# Side-chain changes in a nanobody directed at an HxlR-family regulator

The target is an HxlR-family transcriptional regulator from *Thiothrix eikelboomii*, possibly a single domain of it.

Target sequence: MSPTTQSAYSQLEDVVGCKWSVSVLRAIAEGVSRPGALERHVQGISTKVLSERLRKLTSYGLLAKQVYAEVPPRTEYSLTENGQKLVRIIDQLKLLDVEIKRTET

Starting nanobody, numbered sequentially along the chain: QVKLEESGGGLVQAGRSLRLSCAASEHYYSITLMGWFRQAPGKERESVAVINWNDGSTSYADSVKGRFTISRDNAKKTLYLQMNSLKPEDTAVYYCAAETEDGVGFDSWGQGTQVTVSS

Predicted complex (target, then binder):
Amino acid sequence: MSPTTQSAYSQLEDVVGCKWSVSVLRAIAEGVSRPGALERHVQGISTKVLSERLRKLTSYGLLAKQVYAEVPPRTEYSLTENGQKLVRIIDQLKLLDVEIKRTET
Amino acid sequence: QVKLEESGGGLVQAGRSLRLSCAASEHYYSITLMGWFRQAPGKERESVAVINWNDGSTSYADSVKGRFTISRDNAKKTLYLQMNSLKPEDTAVYYCAAETEDGVGFDSWGQGTQVTVSS
């Protein structure tokens, strides 16, 4: 199945609607770049879910993956320009969530 | 996942050499890193040597530098470990491993081959 059957907006909905994707993006924005450190940082995420989200976020063009032939080997993730833009949008959504909840009876 | 099969292990006297091979099959075109790992009885598995499949850069554990050489044959999709000047401390099960483009960390592992170095 080609990625061209899923719109960019639909991909962004997949990310924003997933608490794990949001948590992973924000951890990376805070400078947590390695999968093991991400698993420890994002409380409650499983190894399987983290791996799936990293793969999807990379395929959406929101993350860049770098591999280093070191001993021990090192793999790092960073935000792309679009990933940085999305994190800023997520920050605005969280502010709106606070405002909406403040007005509830 | 890449299918990996190691070969070339065995019993050798200290000071001699051994060459391990690791044949990759299925999905080998997506490999980004490969490496050799080893685990001695009662110890944690450790990285021995790693090669970036795309640019050929390599790194070695301090304990094997100058004695072991990692190399690859892209046409045969085969990874090698030349182990020279073997020591009893090199005795372990040696594993071939790969990271693919879609993987997070090393996601493919061989079953291992035993290397035993007698004094």
């Amino acid at each position: 199945m080609s990625p061209t059957t899923q719109s960019a907006y639909s991909q962004l909905e997949d990310v924003v609607g997933c608490k794990w994707s949001v948590s992973v993006l924000r951890a990376i924005a805070e400078g947590v770049s390695r999968p093991g450190a991400l698993e420890r940082h994002v409380q409650g995420i499983s190894t399987k879910v983290l791996s799936e989200r990293l793969r999807k976020l990379t395929s959406y063009g929101l993350l860049a993956k770098q591999v280093y032939a070191e001993v021990p080997p090192r793999t790092e993730y960073s935000l792309t320009e679009n990933g940085q833009k999305l994190v800023r949008i997520i920050d605005q959504l969280k502010l709106l969530d606070v405002e909406i909840k403040r007005t509830e009876t | 996942q890449v299918k990996l099969e190691e070969s070339g292990g065995g019993l050798v006297q200290a000071g001699r050499s051994l060459r391990l091979s690791c044949a990759a099959s299925e999905h080998y075109y997506s490999i980004t890193l490969m490496g050799w790992f080893r685990q001695a009885p009662g110890k944690e598995r450790e990285s021995v040597a790693v090669i970036n499949w795309n640019d050929g850069s390599t790194s070695y554990a301090d304990s094997v530098k100058g004695r072991f050489t990692i190399s690859r044959d892209n046409a045969k999709k085969t990874l090698y470990l030349q182990m020279n000047s073997l020591k009893p401390e090199d005795t372990a099960v040696y594993y071939c491993a790969a990271e693919t483009e879609d993987g997070v960390g090393f996601d493919s592992w061989g079953q291992g081959t035993q290397v035993t170095v007698s004094s």

All structures and effects on binding described here are computed predictions, not laboratory measurements.

## Trial 1: V50M

V50M, in the binder's CDR2, seems to help predicted binding. Val50 lies against Ala69, Val71 and Pro73 of a target loop; Met50 retains Ala69 and Pro73. Binder Asn52 gains a hydrogen bond to the backbone of target Val67, while binder Leu33 and Phe37 lose touch with target Tyr68 and Pro73, respectively. The longer, flexible methionine may fit this nonpolar loop better. The variant becomes the running best.

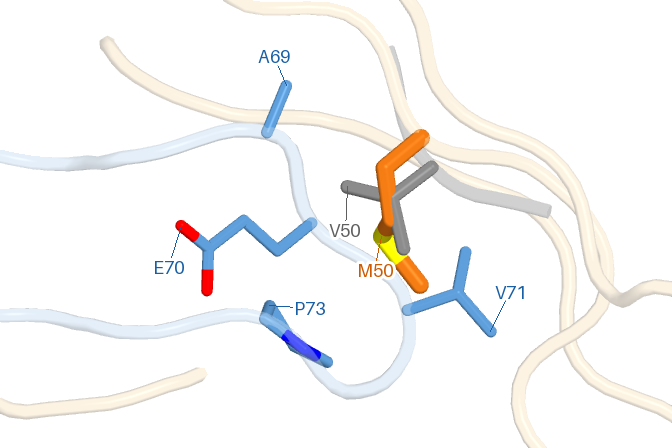
V50M beside target Ala69, Glu70, Val71 and Pro73, with the old side chain gray, the new one orange and target residues blue. These views use one predicted model apiece and draw its polar contacts as dashes; the text goes by what most predictions agree on, which may be fewer bonds.

## Trial 2: S59G and T100M

For S59G in CDR2 with T100M in CDR3, the predicted verdict is favorable. Ser59 hydrogen-bonds to the backbone of target Ala69 and touches Glu70; Gly59 instead bonds backbone to backbone with Ala69. Removing the side chain may let the main chains approach more closely. Met100 keeps threonine's backbone hydrogen bond to target Lys65. Neither change can be credited alone, and both are carried forward.

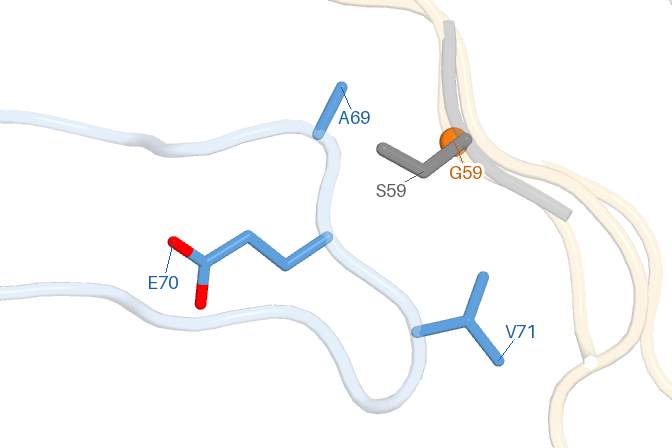
S59G with target Ala69, Glu70 and Val71.

## Trial 3: M50V

Reverting with M50V compromises predicted affinity. Both side chains meet target Ala69 and Pro73, so the contacts do not explain the difference. This isolated reversal nevertheless supports the preference for methionine, which stays.

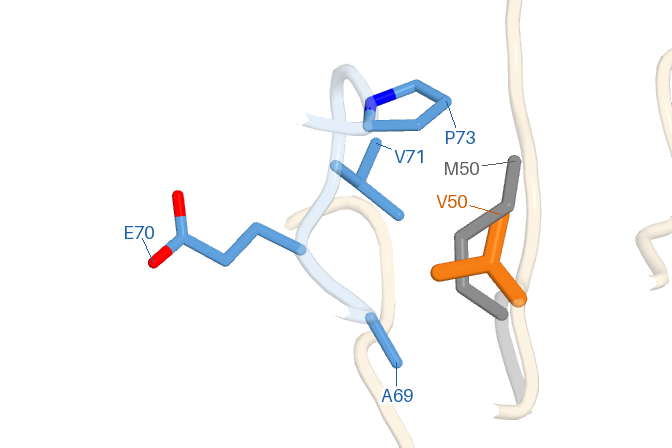
M50V with target Ala69, Glu70, Val71 and Pro73.

## Trial 4: M50V and V104T

M50V combined with V104T in CDR3 appears to hurt modelled binding. Position 50 again keeps its partners. Thr104, like valine, rests against Ser51 and Leu54 on a target helix, and its hydroxyl adds a hydrogen bond to Ser51. Binder Thr32 loses contact with target Val67. Since M50V is unfavorable alone, threonine's effect is unclear, but its new bond does not rescue the pair. Neither change is kept.

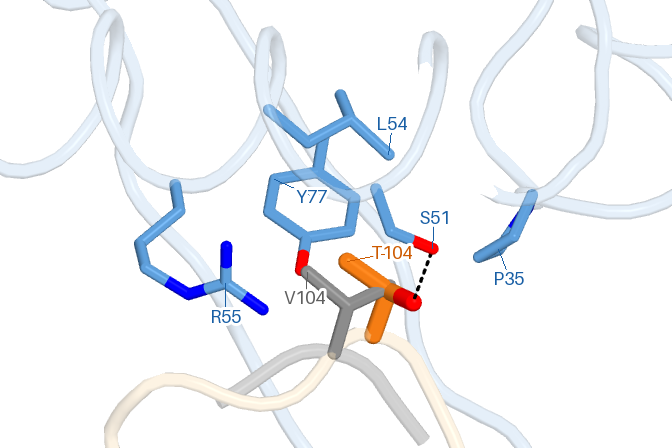
V104T with target Pro35, Ser51, Leu54, Arg55 and Tyr77.

## Trial 5: N52Y and G103E

With N52Y in CDR2 and G103E in CDR3, the computed verdict is strongly unfavorable. In the running best, Asn52 hydrogen-bonds to the backbone of target Val67, and the Gly103 backbone to target Lys65. The variant cannot be placed reliably on the target, so its contacts are unknown. Either larger side chain might crowd this target strand, and both are discarded.

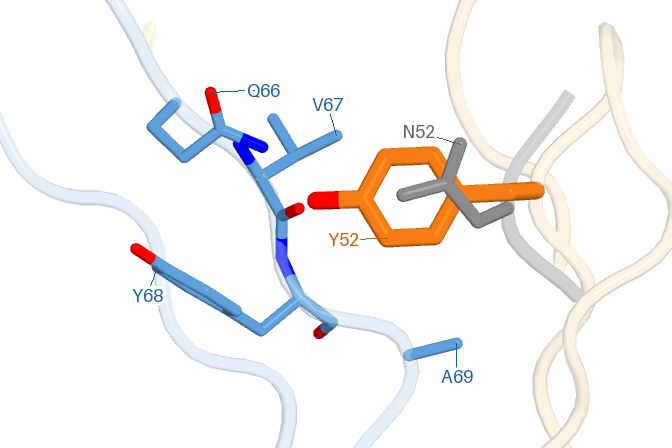
N52Y laid onto the earlier design's pose, with target Gln66, Val67, Tyr68 and Ala69.

## Trial 6: G59S and E99Q

Predicted affinity falls with G59S and the CDR3 change E99Q. Ser59 regains its original contacts with target Ala69 and Glu70 in place of glycine's main-chain pairing. Glu99 forms a salt bridge with target Lys65 and a hydrogen bond to Thr75; neutral Gln99 hydrogen-bonds to both. Binder Met50 picks up target Glu70, and binder Thr32 loses Val67. Losing the charge pair or the main-chain pairing could explain the decline. The running best stands.

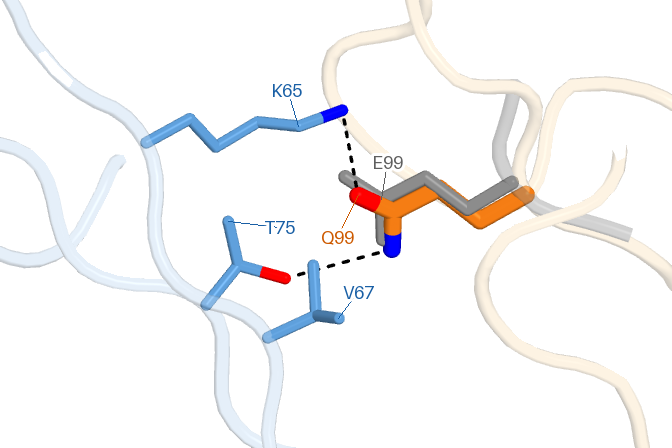
E99Q with target Lys65, Val67 and Thr75.

## Trial 7: T32D and G103S

T32D in CDR1, together with G103S, is expected to help binding. Asp32 preserves threonine's contact with target Val67 and adds a salt bridge to Lys65, which is now flanked by binder Asp32 and Glu99. Ser103 maintains glycine's backbone hydrogen bond to that lysine. The added charge pair is a plausible cause, although it is not tested separately. Both changes enter the running best.

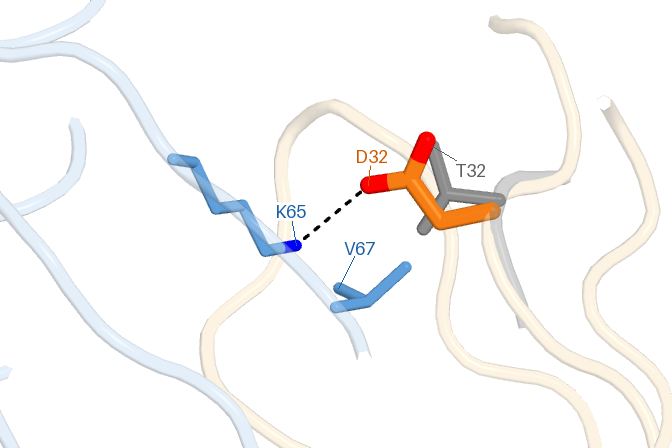
T32D with target Lys65 and Val67.

## Trial 8: N52D and S103R

The predicted verdict on N52D with S103R is markedly unfavorable. No dependable complex emerges, leaving the fate of the hydrogen bonds from Asn52 to target Val67 and from Ser103 to target Lys65 unknown. Aspartate lacks asparagine's side-chain hydrogen-bond donor, while arginine brings bulk and positive charge near Lys65. Either could be responsible, and neither is retained.

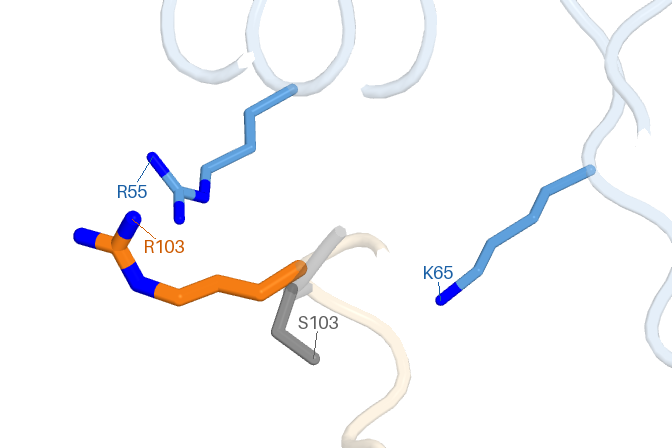
S103R laid onto the earlier design's pose, with target Arg55 and Lys65.

## Trial 9: S57K and E99R

S57K in CDR2 and E99R together lower predicted affinity. Position 57 only grazes target Ala69 with either side chain. Arg99 keeps the hydrogen bond to target Thr75 but replaces the salt bridge with a like charge beside Lys65, the likelier source of the decline.

The backbone bond to Lys65 shifts from binder Met100 to Glu101. Binder Leu33 gains target Pro73, while binder Asp32 and Val104 lose target Val67 and Leu54, respectively. The pair is dropped.

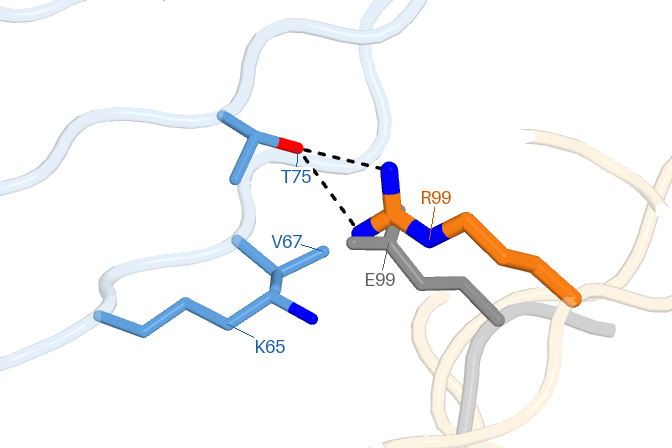
E99R with target Lys65, Val67 and Thr75.

## Trial 10: M100F and V104I

M100F with V104I seems to hurt predicted binding. Phe100 preserves the backbone bond to target Lys65. Ile104 keeps valine's contacts with target Pro35, Ser51 and Leu54 and also reaches Tyr77. Nothing in these contacts accounts for the decline, and wider contact evidently need not mean a better fit. Met100 and Val104 remain.

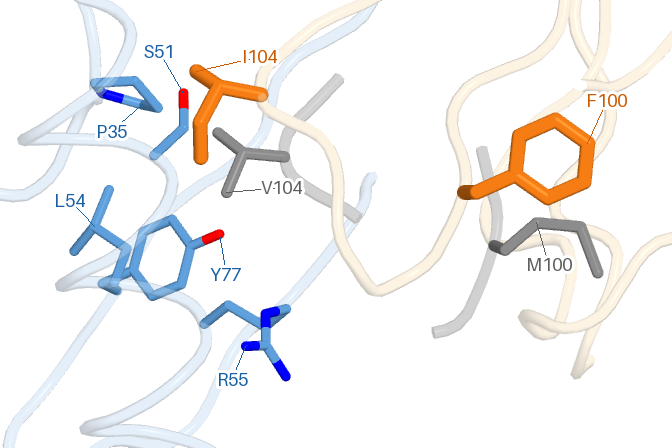
The V104I and M100F variant with target Pro35, Ser51, Leu54, Arg55 and Tyr77.

## Trial 11: T58N

For T58N in CDR2, the computed verdict is neutral. Threonine and asparagine both only brush target Ala69, consistent with a peripheral position. Binder Met50 gains target Glu70 and binder Asn52 loses its bond to Val67, with little net effect. The change is not adopted.

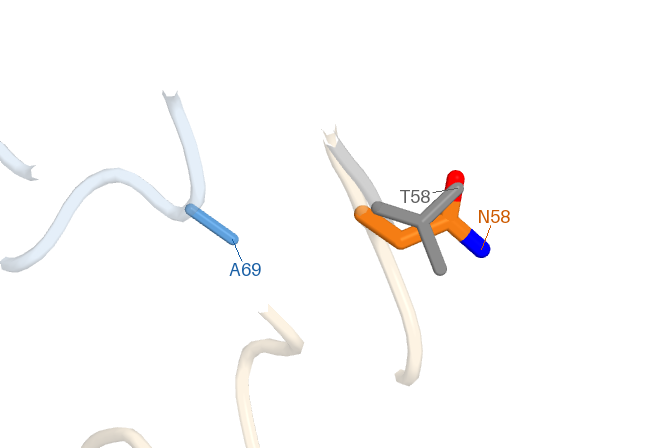
T58N with target Ala69.

## Trial 12: Y29R and T58L

Predicted affinity is essentially unaltered by Y29R in CDR1 with T58L. Neither tyrosine nor arginine at position 29 makes lasting contact with the target, and Leu58 is as marginal to target Ala69 as threonine. Such slight involvement probably explains the tolerance. The running best is unchanged.

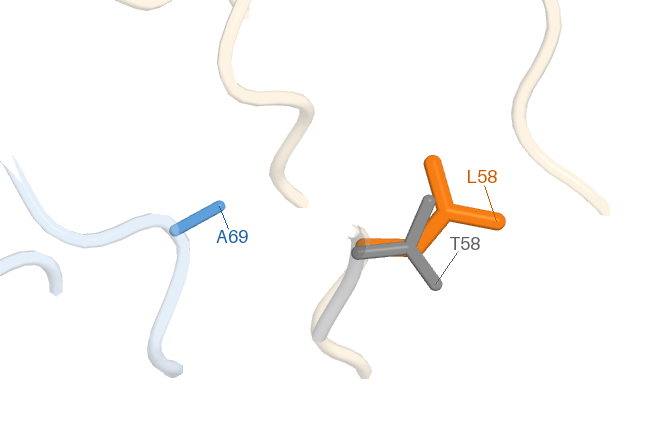
T58L with target Ala69.

## Trial 13: E99F and V104I

E99F paired with V104I appears to weaken modelled binding. Phe99 lies against target Thr75 but forfeits both the hydrogen bond to it and the salt bridge to Lys65. Ile104 holds target Ser51 and Leu54 but loses Pro35, and binder Glu101 gains a backbone bond to Lys65. Every replacement of Glu99 so far removes the charge pair and accompanies a decline, though always alongside another change. Neither change is kept.

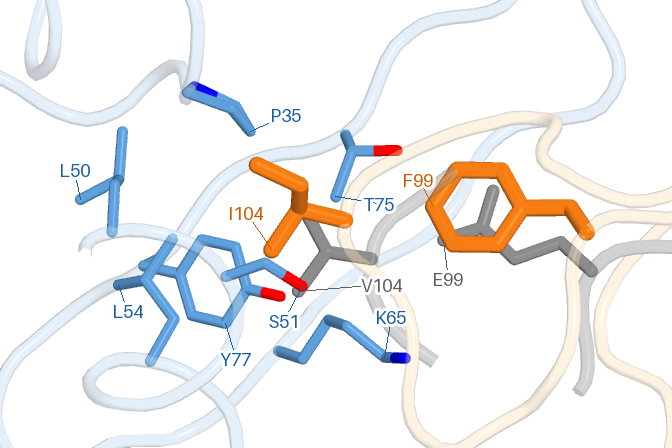
V104I and E99F with target Pro35, Leu50, Ser51, Leu54, Lys65, Thr75 and Tyr77.

## Trial 14: D32R and S57Y

For D32R with S57Y, the predicted verdict is strongly unfavorable. The variant has no trustworthy bound arrangement. Arginine replaces the aspartate that pairs with target Lys65 and touches Val67, so charge repulsion is plausible. A bulky tyrosine at position 57, where serine skims target Ala69, could also contribute. Both are set aside.

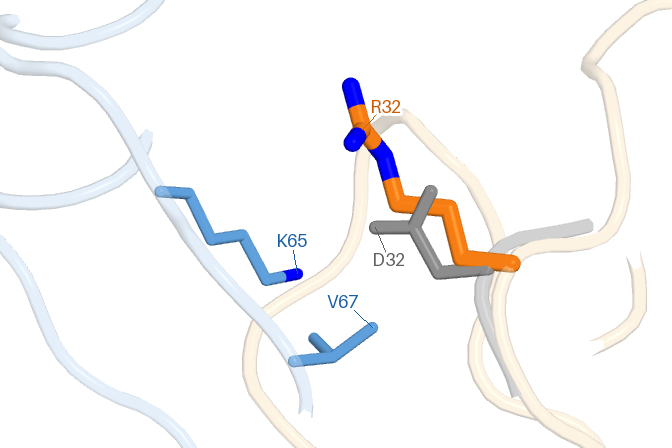
D32R with target Lys65 and Val67.

## Trial 15: D32R and G59D

Predicted affinity is severely compromised by D32R with G59D. Again the binder's placement is too uncertain to assign contacts. Besides reversing the charge facing target Lys65, the pair puts an acidic side chain where Gly59 bonds with target Ala69, next to the acidic Glu70. The recurrence casts suspicion on Arg32 without isolating it. The running best stands.

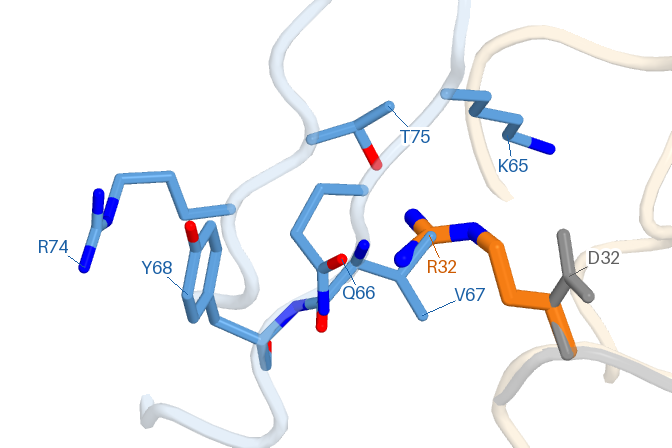
D32R laid onto the earlier design's pose, with target Lys65, Gln66, Val67, Tyr68, Arg74 and Thr75.

## Trial 16: G59L

G59L seems to hurt predicted binding greatly. This change alone leaves the binder without a credible position on the target. Leucine may obstruct the close approach that lets Gly59 bond to the backbone of target Ala69. Limited room would also fit the milder decline in the serine variant and the large one in the aspartate variant. Glycine stays.

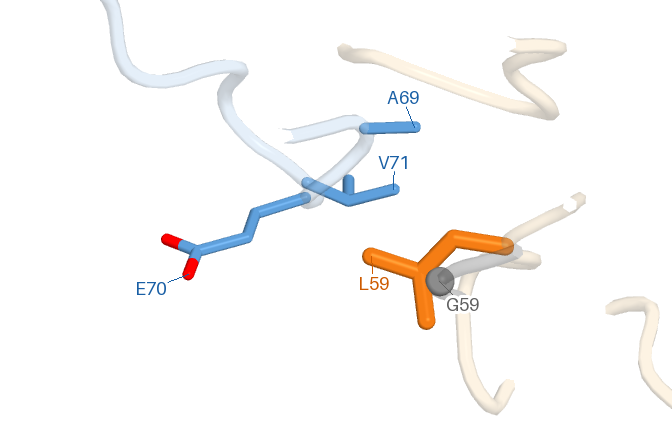
G59L with target Ala69, Glu70 and Val71.

## Trial 17: S103T and F106Y

For S103T with F106Y, both in CDR3, the computed verdict is unfavorable. Thr103 keeps the backbone bond to target Lys65, and Tyr106, like phenylalanine, sits against target Pro73. The contacts offer no explanation, and neither change is carried forward.

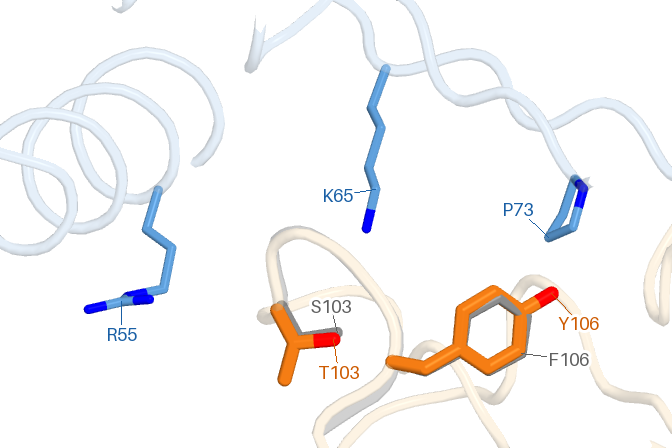
S103T and F106Y with target Arg55, Lys65 and Pro73.

## The resulting design

The overall best is the design from trial 7, carrying T32D, V50M, S59G, T100M and G103S. It is predicted to bind far better than the starting nanobody, although its modelled interface is only moderately confident.

Final sequence: QVKLEESGGGLVQAGRSLRLSCAASEHYYSIDLMGWFRQAPGKERESVAMINWNDGSTGYADSVKGRFTISRDNAKKTLYLQMNSLKPEDTAVYYCAAEMEDSVGFDSWGQGTQVTVSS

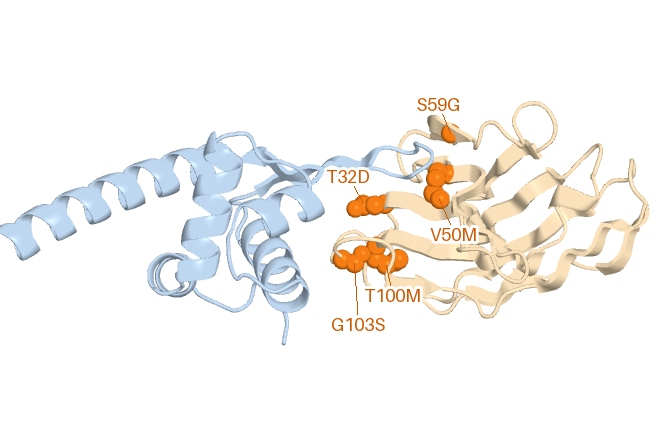
The whole final complex, with the target pale blue, the binder pale orange and side chains that differ from the start as orange spheres.

## What the predictions favor against this target

Around target Lys65, the predictions favor acidic partners: binder Asp32 and Glu99, the latter also bonding to target Thr75. The binder backbone at positions 100 and 103 engages the same lysine, with methionine at 100 and a small serine at 103 in the best design.

Along target Val67 to Pro73, they favor nonpolar contact and backbone hydrogen bonding. Binder Leu33, Met50 and Phe106 supply the former, while Asn52 and Gly59 bond to the backbones of target Val67 and Ala69. On the helical patch of target Pro35, Ser51 and Leu54, no variant tried improves on binder Val104. Binder positions 29 and 58 appear tolerant.

The predictions argue against arginine at binder positions 32 and 99, loss of the acid at 99, replacement of Asn52, side chains larger than serine at 103, and bulk at 59. Only the preferences for methionine over valine at 50 and glycine over leucine at 59 rest on isolated changes; the others are inferred from pairs.